# Antibody substitutions at the surface of Francisella ThiS

A small, soluble protein poses a demanding chemical problem for an antibody. Its charged and polar groups are already well served by water, so burying them calls for suitable partners, while its nonpolar surfaces reward only side chains that fit them closely. The target here is the thiamine biosynthesis protein ThiS from Francisella, and the binder is an antibody Fv.

Target sequence: MRILFNEKELSFDNSLTITDLLKSQNFEYPCFAVMLNNSFIAKRSYSEVFLKNNDVVVTVQPMQGG

Starting Fv: VH: EVQLVESGGGLVQPGGSLRLSCAASGFTLSNYAMDWVRQAPGKGLEWVADVMAFIDVPIYNQRFKGRFTLSVDRSKNTLYLQMNSLRAEDTAVYYCARKSEFSSASAYWGQGTLVTVSS VL: DIQMTQSPSSLSASVGDRVTITCKASQDILDDLAWYQQKPGKAPKLLIYSASTLQTGVPSRFSGSGSGTDFTLTISSLQPEDFATYYCQQTDIVSPTFGQGTKVEIK

All structures and outcomes described here come from prediction, and none from laboratory measurement. Antibody residues are marked HC (heavy chain) or LC (light chain) and are numbered sequentially along each chain, without a standard antibody scheme. Residues with no chain label belong to the target. Each candidate is built on the best design so far and compared with it, beginning with the starting Fv, which has no reliably placed pose on ThiS.

## 1. LC D92Y

Introducing LC D92Y is predicted to lower binding to the target. The substitution replaces a small, negatively charged side chain in CDR-L3 with a large, neutral aromatic one. Neither the starting Fv nor this candidate docks convincingly, so the loss cannot be traced to particular contacts. The aspartate stays.

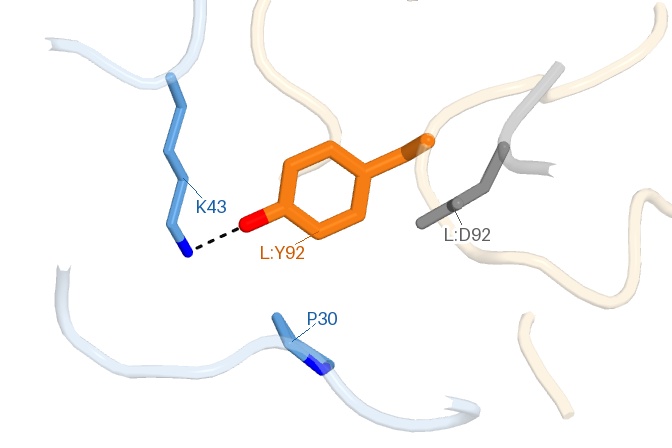
LC D92Y near target P30 and K43, with the earlier binder superposed on the new pose, the old side chain in gray, the new one in orange and target residues in blue. Only one of the repeated predictions is pictured each time, with dashes for its possible hydrogen bonds; the description keeps to bonds found in a majority of the models.

## 2. HC I59P

In the HC I59P variant, predicted recognition of the target is about equal to that of the best design so far. The original isoleucine, in CDR-H2, has no dependable placement against ThiS, and the proline makes no lasting contact with it. Restricting the backbone here brings no evident advantage, and the substitution is not kept.

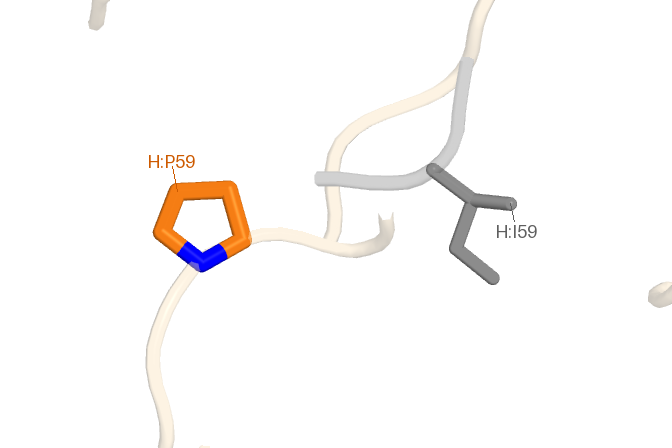
HC I59P, with the earlier binder superposed on the new pose and no target residue near enough to show.

## 3. LC D32L

The computed binding call for LC D32L is a gain. Where the starting Fv had no settled orientation, the new CDR-L1 leucine now lies against K43, in a helical segment of the target. Lysine carries several methylene groups beneath its charged tip, and these offer a surface for a nonpolar neighbor. That contact may help an otherwise poorly anchored Fv settle into place. LC D32L is carried forward.

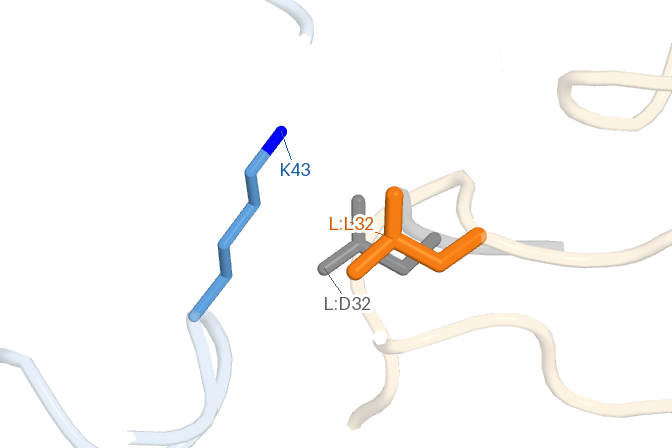
LC D32L beside target K43.

## 4. LC D92M

The bottom line on LC D92M is poorer predicted binding. In the best design so far, LC D92 rests against A42, K43 and R44, hydrogen bonds to the backbone of K43 and R44, and forms a salt bridge with R44. With methionine in its place, the complex no longer has a trustworthy pose.

A carboxylate can accept hydrogen bonds from backbone amides while also pairing with an arginine. The methionine thioether is uncharged and a weak acceptor, which probably explains the loss. LC D92 is retained.

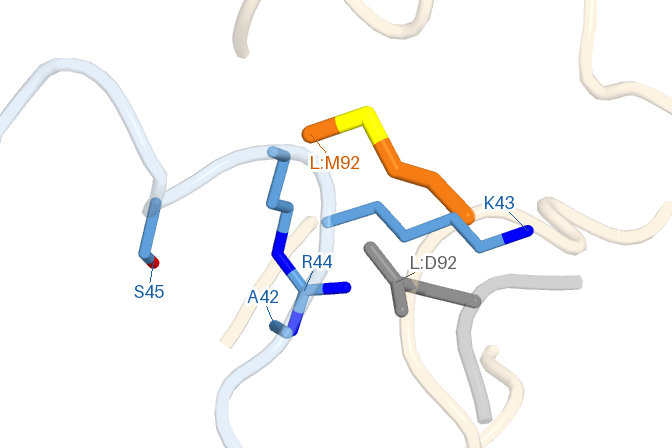
LC D92M, with the variant superposed on the earlier design's pose, near target A42, K43, R44 and S45.

## 5. HC S104F/LC T91D

Introducing HC S104F/LC T91D is expected to raise binding by a large margin. The serine in CDR-H3 had no persistent contact with the target, whereas the phenylalanine sits against C31, F32 and A33, a largely nonpolar stretch running from a loop into a strand. LC position 91, in CDR-L3, has no stable target contact as either threonine or aspartate. Elsewhere, HC N31 gains a backbone-to-backbone hydrogen bond with M63, and HC I55 meets V60.

Burial of the aromatic ring is the most plausible source of the gain, but the substitutions arrive together, and an indirect contribution from LC D91 cannot be excluded. Both are carried forward.

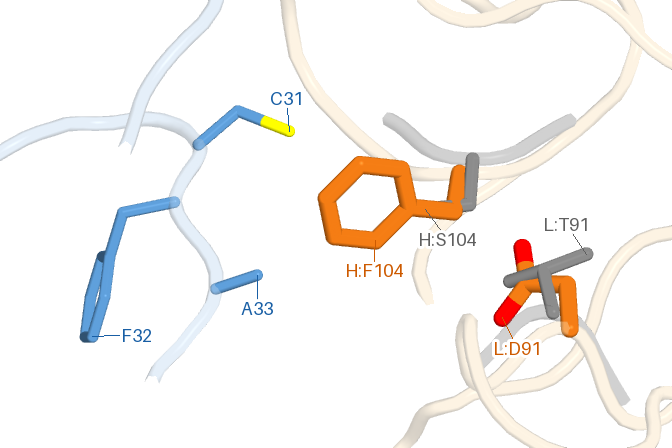
HC S104F/LC T91D, shown with target C31, F32 and A33.

## 6. HC N31Y

In the HC N31Y variant, modelled recognition is essentially that of the best design so far. The CDR-H1 asparagine touches M63, in the target's C-terminal tail, and shares a main-chain hydrogen bond with it. Tyrosine preserves both interactions and also reaches G65. A bond between backbones needs no particular side-chain group, which may explain the tolerance, and the extra contact seems to add little. HC N31 stays.

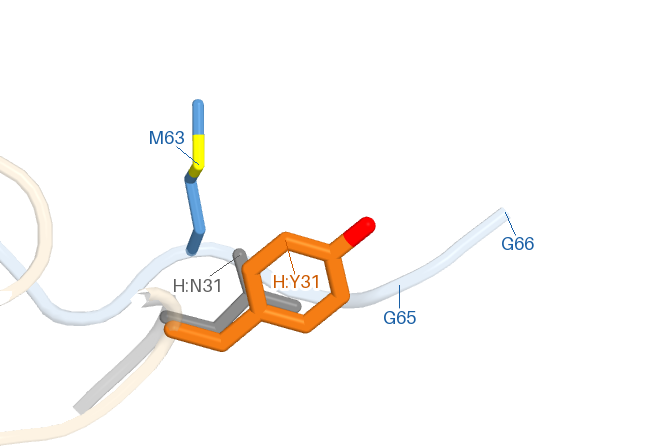
HC N31Y alongside target M63, G65 and G66.

## 7. HC N31G/LC D92R

The predicted binding call for HC N31G/LC D92R is a large loss. The Fv adopts a different pose, and HC G31 keeps none of the asparagine's hold on M63. LC R92 makes only a main-chain hydrogen bond with A42, in place of the aspartate's network with A42, K43 and R44.

Placing a positive charge beside K43 and R44 is a likely cause, although glycine may also loosen CDR-H1, and this candidate cannot separate the effects. Neither substitution is kept.

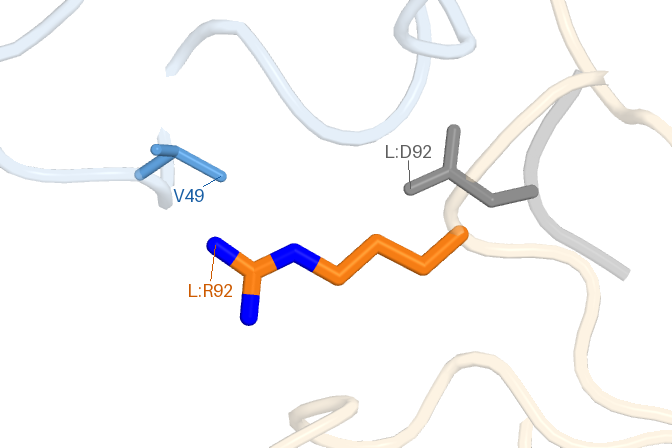
LC D92R near target V49, with the earlier binder superposed on the new pose.

## 8. LC D92W

For LC D92W, the bottom line is much poorer predicted binding. Tryptophan leans on I41 and makes a backbone hydrogen bond with A42, but the salt bridge to R44 and the hydrogen bonds to the K43 and R44 backbone disappear. The pose shifts, so that HC N31 loses its bond to M63 and HC F54 leaves Q61 and P62. Added nonpolar bulk apparently cannot replace the carboxylate, and the disturbance extends to the heavy chain. The aspartate stays.

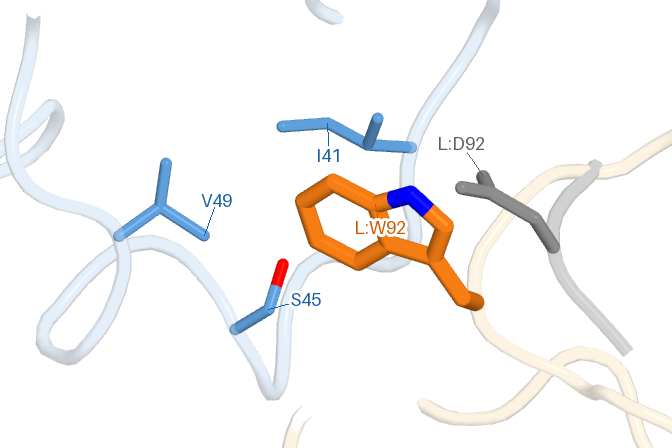
LC D92W among target I41, S45 and V49, with the earlier binder superposed on the new pose.

## 9. LC S95D

Introducing LC S95D is predicted to raise binding. The CDR-L3 serine had no regular target contact, while the aspartate forms a salt bridge with R44. The surroundings of that arginine rearrange: its hydrogen bonds with LC Q90 and the LC V94 backbone are lost, as is its close packing with LC D92, although the LC D92 salt bridge remains.

A guanidinium group can engage more than one carboxylate, and the added charge pairing appears to outweigh the neutral interactions given up. LC S95D is carried forward.

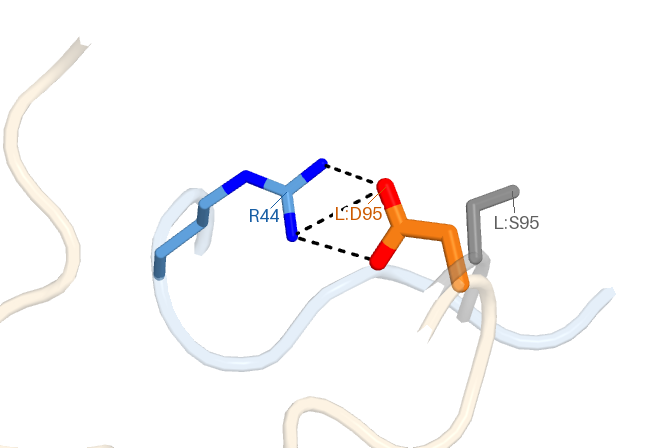
LC S95D with target R44.

## 10. HC N31P

In the HC N31P variant, computed recognition is poorer than in the best design so far. The backbone hydrogen bond at this position moves from M63 to Q64, and the proline touches G66 instead of M63. HC Y32 picks up M63, HC M52 meets V60, and HC F54 trades Q61 and P62 for Q64. LC L32 also loses contact with R44.

Proline lacks an amide hydrogen and constrains the loop, so it may suit pairing with the tail less well than asparagine or tyrosine. With contacts both gained and lost, this explanation is tentative. The substitution is not kept.

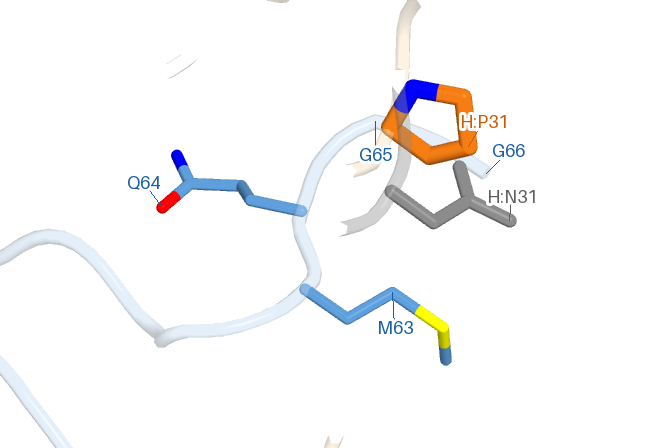
HC N31P beside target M63, Q64, G65 and G66.

## 11. HC P58D

The modelled binding call for HC P58D is no appreciable change. This CDR-H2 position has no sustained contact with ThiS as either proline or aspartate, so the new charge finds no partner on the target. The tail does rearrange: the HC N31 backbone bond moves from M63 to Q64, the HC A33 backbone pairs with P62, and HC Y32 touches M63, while HC F54 leaves V60 and Q61. The tail may therefore have several comparable arrangements. HC P58 stays.

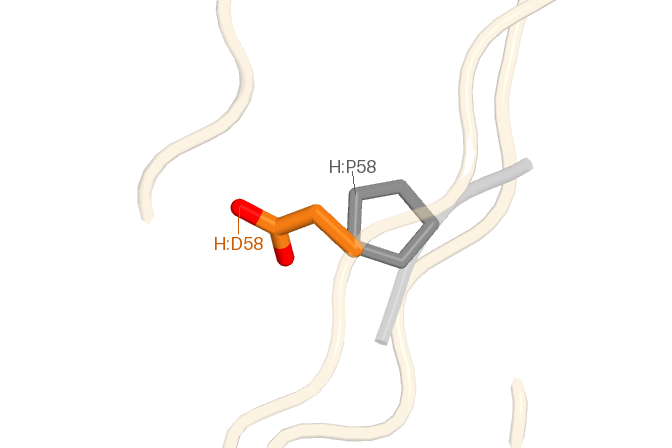
HC P58D, with no target residue close enough to be drawn.

## 12. HC F54Y/HC F102G

The bottom line on HC F54Y/HC F102G is far poorer predicted binding. HC F54, in CDR-H2, lay across V60, Q61 and P62, whereas the tyrosine only grazes L36, N37 and K52 in a shifted pose. HC F102, in CDR-H3, had marginal contact with P30 and C31, and the glycine merely brushes F40. Also lost are the HC N31 bond to M63, the HC F104 contact with C31 and the LC L30 contact with R44.

The added hydroxyl may be hard to accommodate, or glycine may destabilize the shape of CDR-H3. Neither substitution can be blamed alone, and both phenylalanines are retained.

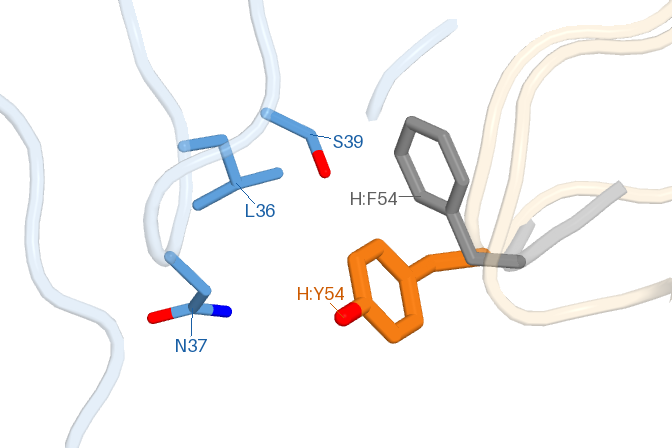
HC F54Y near target L36, N37 and S39, with the earlier binder superposed on the new pose.

## 13. LC D92G

Introducing LC D92G is expected to lower binding sharply. Removing the side chain eliminates the carboxylate that engages R44 and the neighboring backbone, and the Fv can no longer be placed with confidence. Glycine cannot crowd the site, so excess bulk is unlikely to be the whole explanation for the earlier losses here. Every replacement tried lacks the negative charge and hydrogen-bonding geometry of aspartate, which is the likeliest common cause. LC D92 stays.

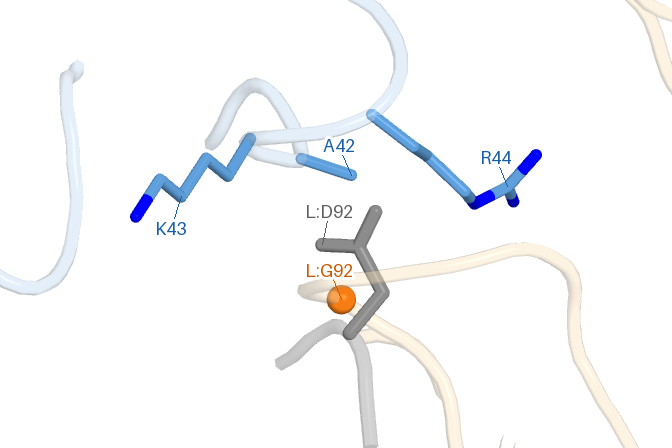
LC D92G beside target A42, K43 and R44.

## 14. HC F104L

In the HC F104L variant, predicted recognition is far poorer than in the best design so far. Phenylalanine spans C31, F32, A33 and K43, but leucine keeps only K43. Both side chains are hydrophobic, so the difference probably lies in the reach and flat face of the ring. This single substitution supports a major role for HC F104 in the gain of candidate 5, although it does not test LC D91. The phenylalanine is retained.

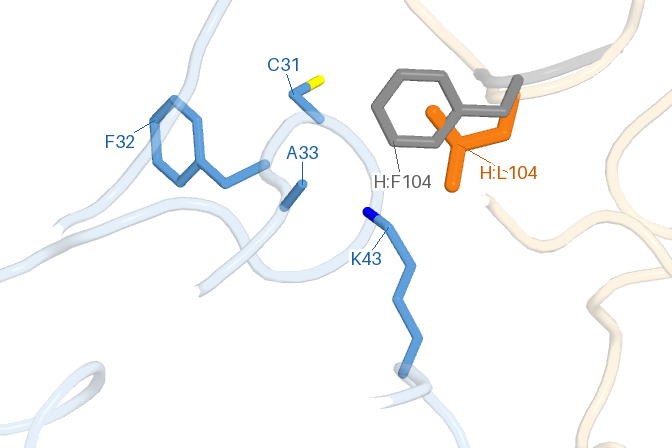
HC F104L with target C31, F32, A33 and K43.

## 15. LC I93T

The computed binding call for LC I93T is a loss. The CDR-L3 isoleucine only skims A33, and threonine actually makes fuller contact with it. HC Y32 and HC E101 gain contact with M63, while LC L32 loses R44. These changes do not clearly explain the outcome, though a more polar residue might affect the loop that presents LC D92 and LC D95. LC I93 stays.

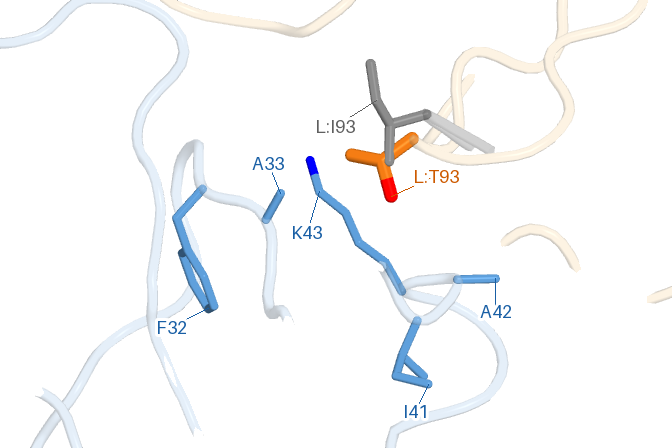
LC I93T among target F32, A33, I41, A42 and K43.

## 16. LC L32D

For LC L32D, the bottom line is predicted binding that is largely unaffected. The substitution restores the starting residue, exchanging leucine's contacts with K43 and R44 for a glancing touch on K43, with no salt bridge. At the tail, the HC N31 backbone bond moves from M63 to Q64, HC Y32 meets M63 and HC M52 meets V60, while HC F54 leaves Q61 and P62.

The leucine that helped in candidate 3 thus appears dispensable in this background, perhaps because later substitutions now secure the pose. The reversion offers no advantage, and LC L32 is kept.

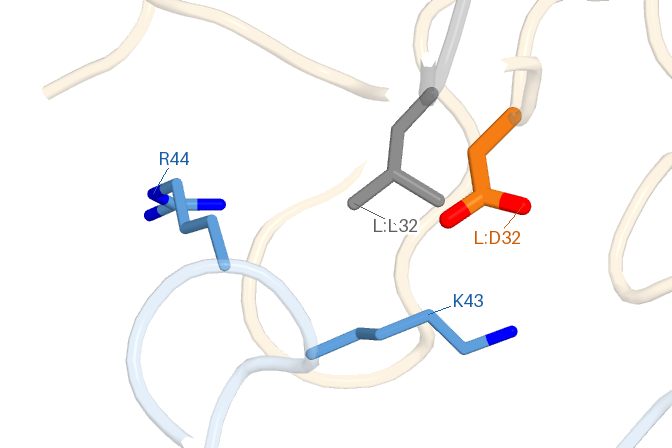
LC L32D beside target K43 and R44.

## The best design and what ThiS asks of a binder

The best design overall is candidate 9, which carries HC S104F and LC D32L/T91D/S95D. Its predicted binding is far better than that of the starting Fv, although its modelled interface is only moderately confident.

Final Fv: VH: EVQLVESGGGLVQPGGSLRLSCAASGFTLSNYAMDWVRQAPGKGLEWVADVMAFIDVPIYNQRFKGRFTLSVDRSKNTLYLQMNSLRAEDTAVYYCARKSEFSFASAYWGQGTLVTVSS VL: DIQMTQSPSSLSASVGDRVTITCKASQDILDLLAWYQQKPGKAPKLLIYSASTLQTGVPSRFSGSGSGTDFTLTISSLQPEDFATYYCQQDDIVDPTFGQGTKVEIK

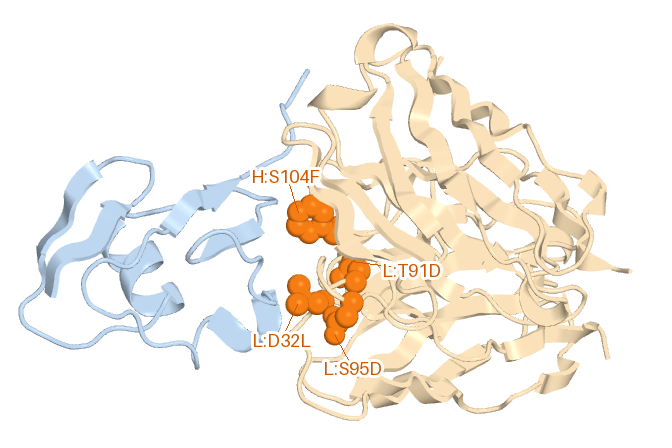
The complete final complex, with the target in pale blue, the binder in pale orange and the side chains that differ from the start as orange spheres.

The predictions favor an acidic anchor at the target's K43 and R44, paired with an aromatic contact over C31, F32 and A33. Aspartate at LC 92 both pairs with R44 and hydrogen bonds to the adjacent backbone, and another aspartate at LC 95 reinforces the charge pairing. At HC 104, phenylalanine is strongly preferred to leucine.

Nonpolar side chains surround these anchors. HC M52, HC V57, HC I59 and LC V94 gather around F40, HC F54 and HC I55 cover the stretch from V60 to P62, and LC I2, LC L30 and LC L32 flank R44. Most of these were not varied individually, so their separate contributions are uncertain, and LC L32 proves replaceable by aspartate in the final background. At HC 31, asparagine and tyrosine both support backbone pairing with M63.

The predictions argue against losing the carboxylate at LC 92, shrinking the ring at HC 104, or placing proline at HC 31 or threonine at LC 93. They also disfavor HC F54Y/HC F102G as a pair. Additional contacts with the target's tail do not by themselves bring a predicted gain, so preserving the acidic and aromatic anchors takes priority.